Biochemist: The target's only phenylalanine sits in a site rich in leucine and valine. The protein is a winged helix-turn-helix transcriptional regulator from Candidatus Thiopontia autotrophica.

Target sequence: MTDKTEMLLNATEMERVSDVLKAMSHPTRLKILCYLGDQAKTVSDVLASVGTTQSNISQHIETLRKAGVIQSRRVHNKVYCSVDPVEVLPLLSQVKKVFCDNQNEDIDLGIVKMLVV

Starting minibinder: SIKKFRKFLKKLKKKYKHDPEARRKIDKILKKLKEMEENGPSEELAIEVVVDFFDLLVYLIENQ

How do they meet?

Structural biologist: The binder's third helix lies against target Leu21, Pro27, Leu30 and that phenylalanine, Phe99, while its first helix reaches Ile107. All structures and binding effects here are model predictions, and experiments might disagree.

Biochemist: Each round makes substitutions in the template, the best binder so far. What about valine 49 to alanine, where the third helix touches target Met114?

Structural biologist: Predicted affinity increases, so this becomes the template. Ala49 has no stable contact, and the binder shifts. The smaller side chain may let the helix settle differently.

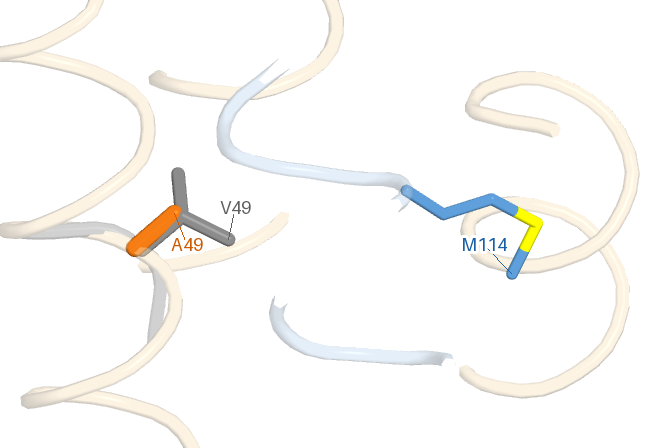
Valine 49 to alanine near Met114, with the old side chain gray, the new orange and target residues blue. The close-ups each come from a single predicted structure, whose polar contacts are dashed; the text counts only contacts that most of the models share.

Biochemist: Now phenylalanine 5 to methionine, isoleucine 47 to tryptophan and phenylalanine 54 to tyrosine. On the target, Phe5 meets Leu115; Ile47 meets Pro27, Leu30 and Lys31; Phe54 meets Leu21, Met24 and Ser25.

Structural biologist: A large predicted loss, with no reliable placement of the binder. Tryptophan's bulk or tyrosine's hydroxyl could disrupt packing, but their effects are inseparable here.

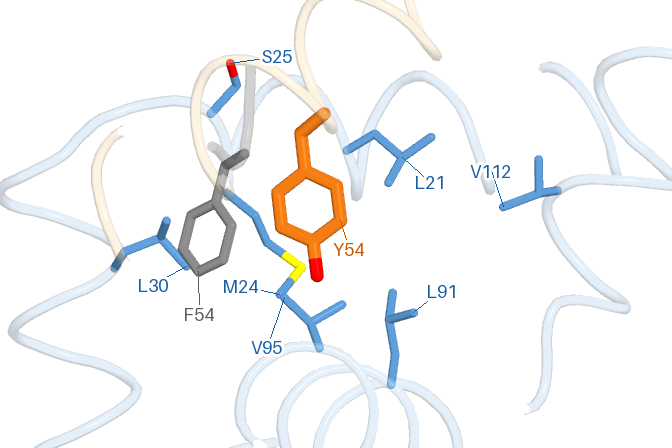
Phenylalanine 54 to tyrosine among target Leu21, Met24 and Ser25.

Biochemist: And serine 1 to glycine, phenylalanine 5 to leucine and alanine 46 to valine? Ser1 grazes target Met114, and the other two rest on Leu115.

Structural biologist: The calculation favors the trio, and all are kept. The binder shifts: Gly1 forms a backbone hydrogen bond with target Lys97, Leu5 lies against Val98 and Phe99, and Val46 brushes Phe99 and Cys100. Binder Phe8 gains target Leu109 and Val112. Better nonpolar packing probably helps, though no single substitution can claim it.

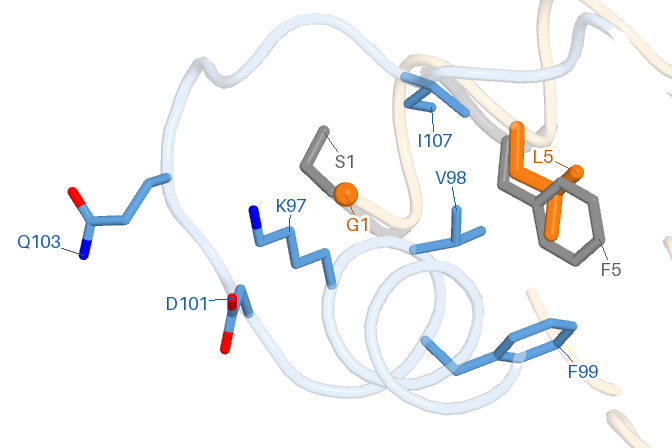
Serine 1 to glycine and phenylalanine 5 to leucine near target Lys97, Val98 and Phe99.

Biochemist: Take glycine 1 to lysine, leucine 12 to glutamate and phenylalanine 54 to tyrosine. Gly1 has that backbone bond, Leu12 touches target Val116, and Phe54 now also reaches Val95.

Structural biologist: This scores far below the template. The binder moves, Lys1 loses the bond, Glu12 only skims target Asn104, and Tyr54 trades Val95 for Leu30. Polar groups on nonpolar surfaces are a plausible cost.

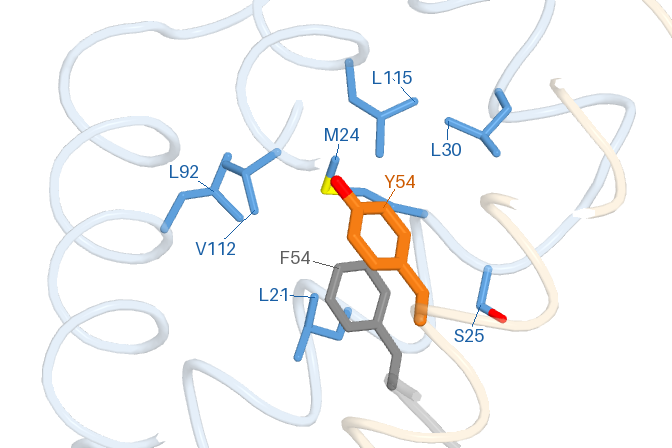
Phenylalanine 54 to tyrosine beside target Leu21, Met24 and Leu30.

Biochemist: What about phenylalanine 54 to isoleucine alone, in that pocket of target Leu21, Met24, Ser25 and Val95?

Structural biologist: Predicted affinity decreases sharply. Ile54 misses Val95, and binder Gly1 and Lys4 lose their hydrogen bonds. Being hydrophobic is apparently insufficient; the pocket seems to need the ring's reach and flat shape.

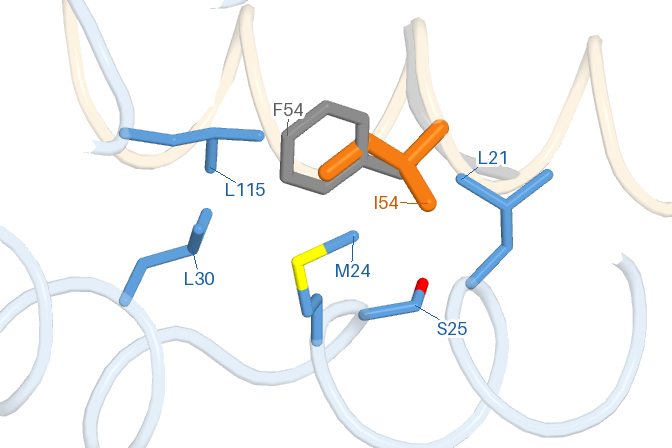
Phenylalanine 54 to isoleucine near target Leu21, Met24 and Ser25.

Biochemist: Isoleucine 2 to glutamate? Its backbone bonds to that of target Val98.

Structural biologist: The prediction hardly moves, and the template stays. Glu2 just grazes Val98 and Asn102, and Gly1's bond goes, while binder Phe8 gains target Val116. These terminal bonds may be individually dispensable.

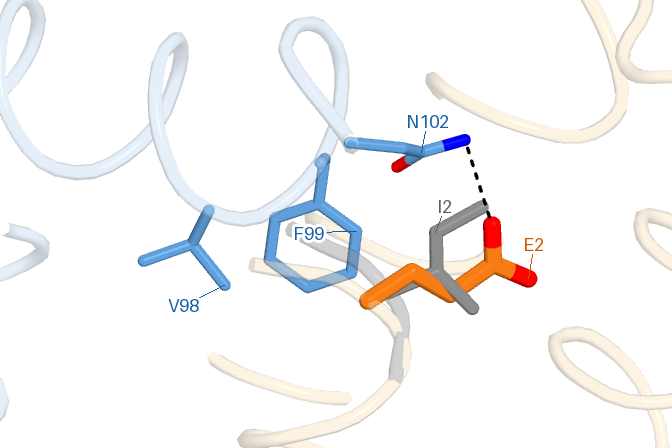
Isoleucine 2 to glutamate near target Val98 and Asn102.

Biochemist: Consider aspartate 55 to threonine, valine 58 to tryptophan and glutamate 62 to tryptophan. Asp55 brushes target Ser25, Val58 contacts Leu21 and Lys22, and Glu62 forms a salt bridge with Lys22.

Structural biologist: They are strongly disfavored by the calculation, which finds no dependable pose. Two large rings may crowd the target helix, and the charge pair is forfeited.

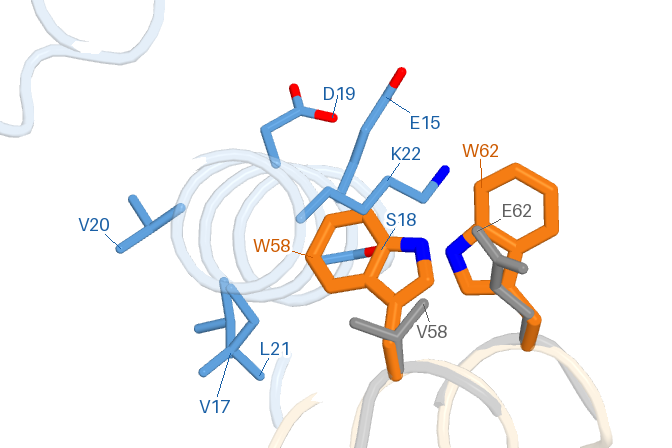
Valine 58 to tryptophan and glutamate 62 to tryptophan facing target Ser18, Leu21 and Lys22.

Biochemist: How about lysine 4 to proline and valine 46 to phenylalanine? Lys4 bonds to target Glu105's backbone and pairs with Asp106; Val46 skims Phe99 and Cys100.

Structural biologist: Predicted affinity is about level, so neither is kept. Pro4 makes only glancing contacts. Phe46 presses on Phe99 and Cys100, but binder Ala49 and Val50 lose target Phe99 and Val95, respectively. Gains and losses may cancel.

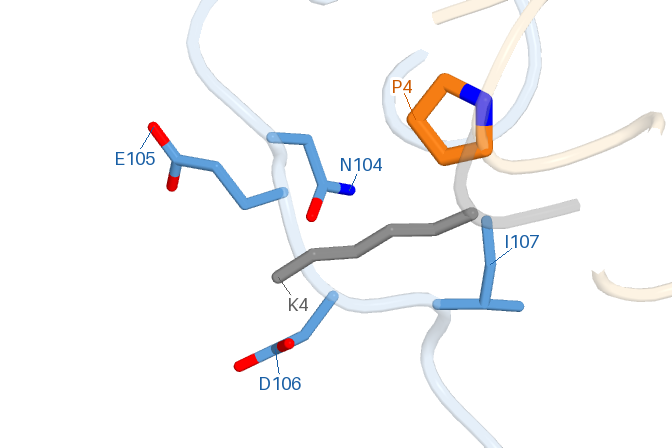
Lysine 4 to proline beside target Glu105 and Asp106.

Biochemist: Aspartate 55 to asparagine, at the fringe of target Ser25?

Structural biologist: It scores alongside the template, which stands. Asn55 hydrogen-bonds to Ser25, but binder Lys4 and Gln64 lose bonds elsewhere. An exposed hydrogen bond often adds little, since water competes.

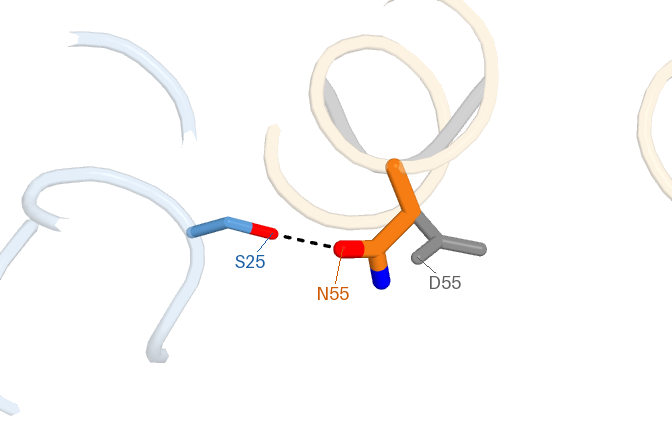
Aspartate 55 to asparagine beside target Ser25.

Biochemist: And glutamate 43 to tyrosine with glutamate 48 to aspartate? Neither has a lasting target contact.

Structural biologist: A predicted gain, and both enter the template. Tyr43 lies against target Lys31, Asp48 brushes Pro27, and binder Val51 gains target Leu30. A ring along lysine's hydrocarbon stem could extend the interface, although the two changes are never separated.

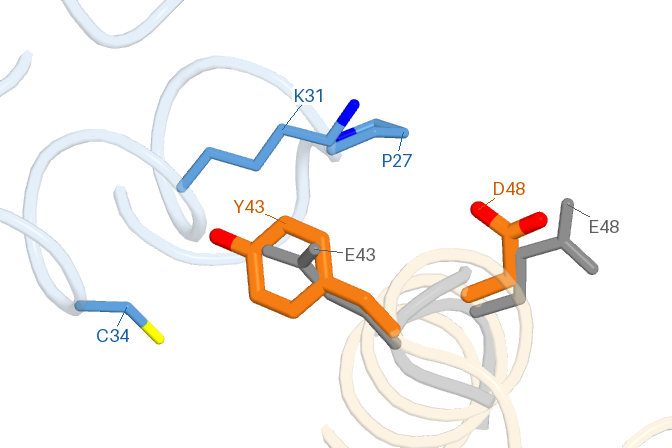
Glutamate 43 to tyrosine and glutamate 48 to aspartate near target Pro27 and Lys31.

Biochemist: Then tyrosine 43 to glycine and leucine 57 to valine? Tyr43 has target Lys31, and Leu57 spans Leu21 and Val112.

Structural biologist: Predicted affinity decreases. Gly43 has no stable partner, Val57 retains only Leu21, and the shifted binder's first helix loses target Val112 and Val116. Both substitutions remove packing surface, and both can weaken a helix.

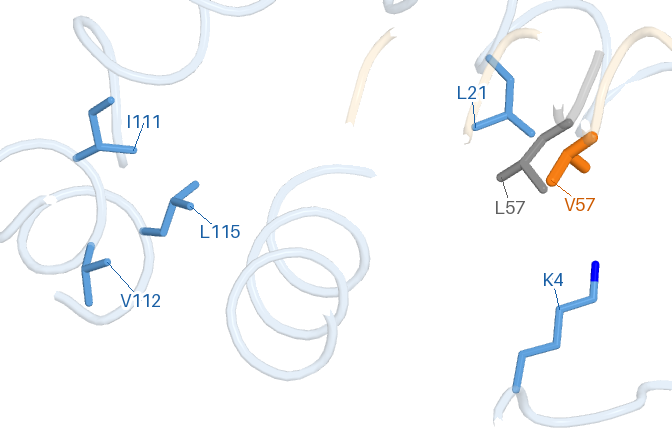
Leucine 57 to valine near target Leu21 and Val112.

Biochemist: What of lysine 4 to glutamine, lysine 15 to arginine and lysine 17 to arginine? Lys4 touches target Glu105, Lys15 bonds to Val116's backbone, and Lys17 is free.

Structural biologist: No real predicted change, so none is retained. Gln4 keeps Glu105, Arg17 stays free, and Arg15 bonds to the backbone of Leu115, Val116 and Val117. The target's tail may be too exposed to reward that.

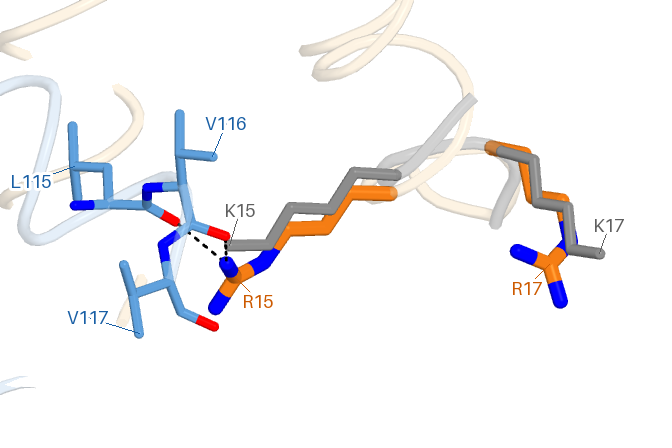
Lysine 15 to arginine and lysine 17 to arginine, with target Leu115, Val116 and Val117.

Biochemist: Phenylalanine 8 to methionine, where the ring covers target Val112 and Val116?

Structural biologist: The calculation has no preference, and Phe8 stays. Met8 holds only Val112, so a flexible nonpolar chain seems sufficient here.

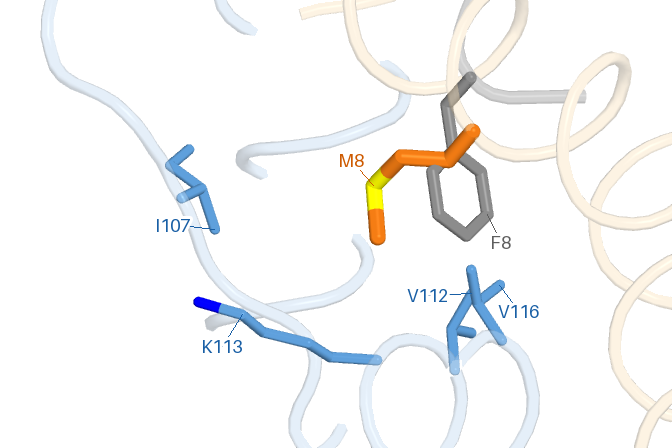
Phenylalanine 8 to methionine near target Val112 and Val116.

Biochemist: Now glycine 1 to valine with leucine 57 to valine. Gly1 currently bonds to the backbone of target Val98 and Asp101; Leu57 contacts Leu21 and Val112.

Structural biologist: The predicted loss is large. The binder shifts, Val1 has no lasting contact, and Val57 again misses Val112. Valine may be too short at 57 and too bulky at 1, but neither is tried alone.

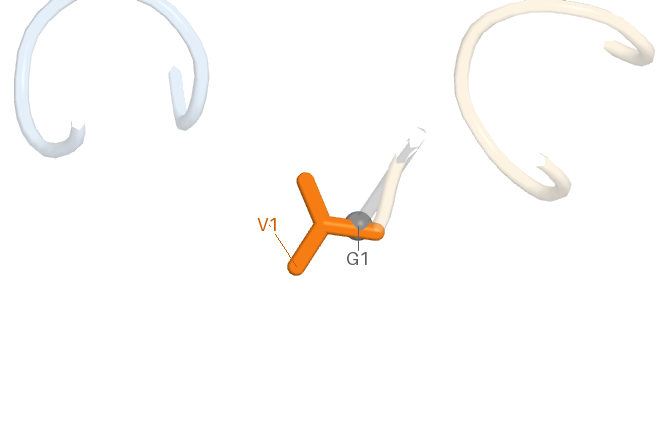
Glycine 1 to valine, with no target residue close enough to draw.

Biochemist: Lysine 4 to glutamine by itself, against target Glu105?

Structural biologist: Effectively a tie in predicted affinity, leaving the template unchanged. Gln4 skims Asn104, Glu105 and Ile107. As with proline, the positive charge looks unnecessary.

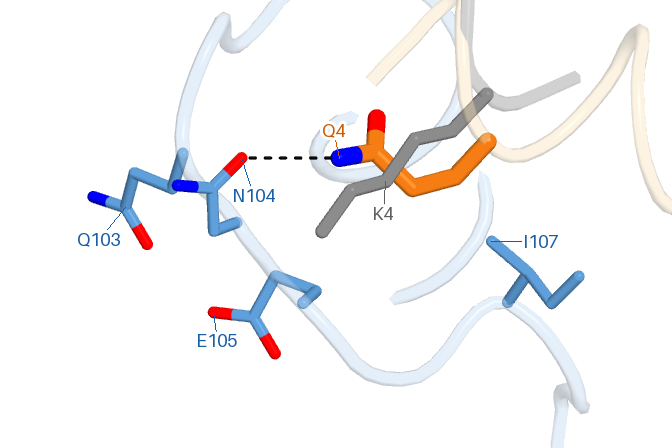
Lysine 4 to glutamine beside target Asn104, Glu105 and Ile107.

Biochemist: Glutamate 38 to lysine, in the second helix, without a target partner?

Structural biologist: It scores about the same and is set aside. Lys38 finds no partner either, so the charge reversal probably faces solvent.

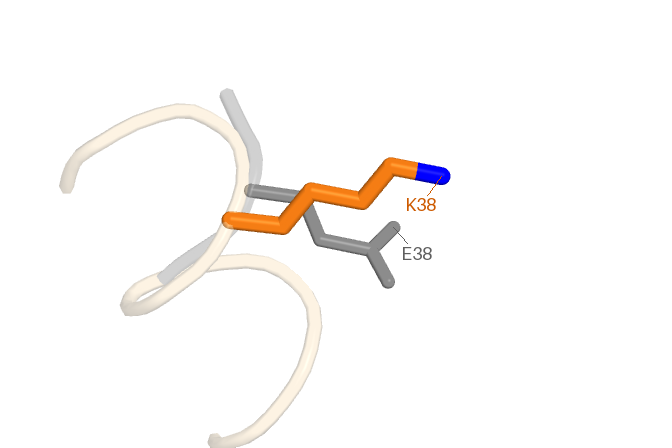
Glutamate 38 to lysine, with no target residue within drawing range.

Biochemist: Isoleucine 29 to valine, also in that helix and off the interface?

Structural biologist: Neither a predicted gain nor a loss, so Ile29 remains. Val29 stays clear of the target, and small contact changes elsewhere seem inconsequential.

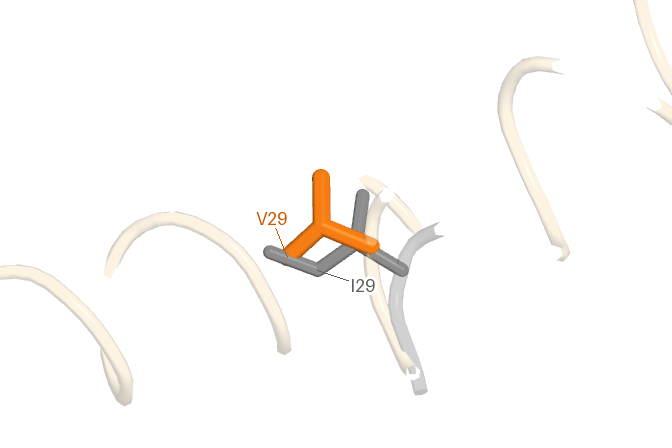
Isoleucine 29 to valine, with no target residue nearby.

Biochemist: And phenylalanine 8 to methionine with leucine 30 to isoleucine? Phe8 covers target Val112 and Val116; binder Leu30 has no stable target contact.

Structural biologist: Predicted affinity holds steady, and so does the template. Met8 again keeps Val112, while Ile30 stays off the target. Both presumably preserve enough nonpolar bulk.

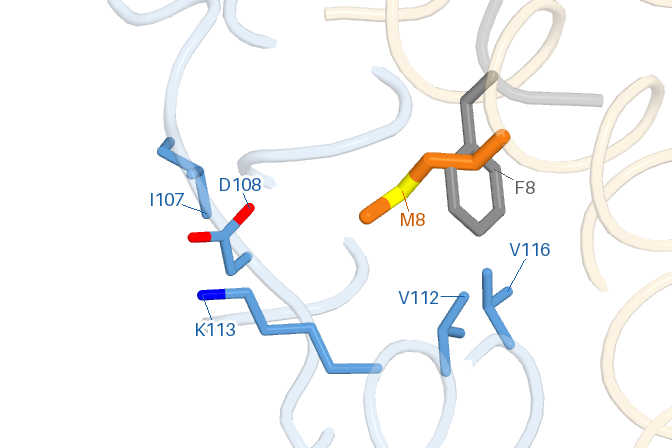
Phenylalanine 8 to methionine beside target Val112, Lys113 and Val116.

Biochemist: What about phenylalanine 54 to tyrosine with glutamate 62 to threonine? Phe54 fills the pocket at target Leu21; Glu62 bonds to Ser18 and pairs with Lys22.

Structural biologist: The pair scores far below the template, with no trustworthy pose. Every variant with Tyr54 suffers a large predicted loss, suggesting the pocket resists a hydroxyl, though other substitutions always accompany it. Losing the salt bridge could contribute.

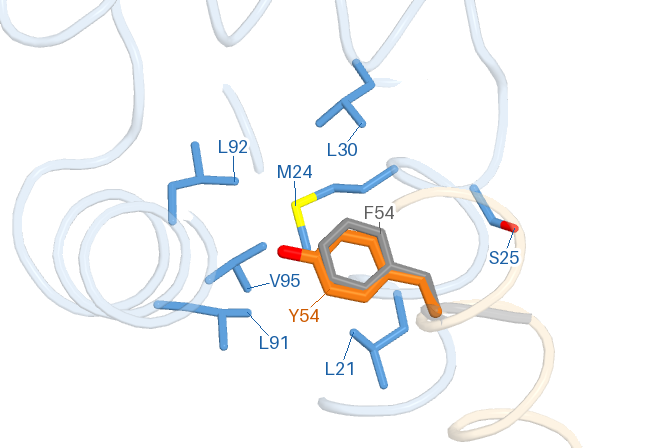
Phenylalanine 54 to tyrosine among target Leu21, Met24 and Val95.

Biochemist: Which design comes out best?

Structural biologist: The round 10 template, carrying Gly1, Leu5, Tyr43, Val46, Asp48 and Ala49. It scores far above the start, with a confidently predicted interface.

Its sequence: GIKKLRKFLKKLKKKYKHDPEARRKIDKILKKLKEMEENGPSYELVIDAVVDFFDLLVYLIENQ

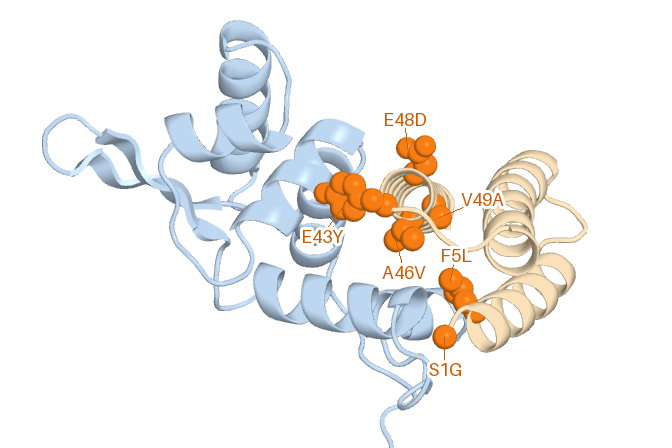
The final complex, with target pale blue, binder pale orange and substituted side chains as orange spheres.

Biochemist: So what does this target want?

Structural biologist: The predictions favor a nonpolar face on the binder's third helix. The clearest preference is phenylalanine at 54, against target Leu21, Met24 and Val95. Around it, Ile47, Val50 and Val51 cover the region of target Pro27 and Leu30, Leu57 reaches Val112, and Val58 meets Leu21. Against target Phe99, they favor small Ala49 and, as part of a group, Leu5, with Gly1 approaching the neighboring backbone. Position 8 accepts phenylalanine or methionine. At the edges, the favored design sets Tyr43 against target Lys31 and Glu62 against Lys22.

The calculations disfavor isoleucine at 54, and combinations containing tyrosine there, valine at 57, bulkier residues at 1, or tryptophan at 47, 58 and 62. Extra hydrogen bonds at the rim bring no predicted gain.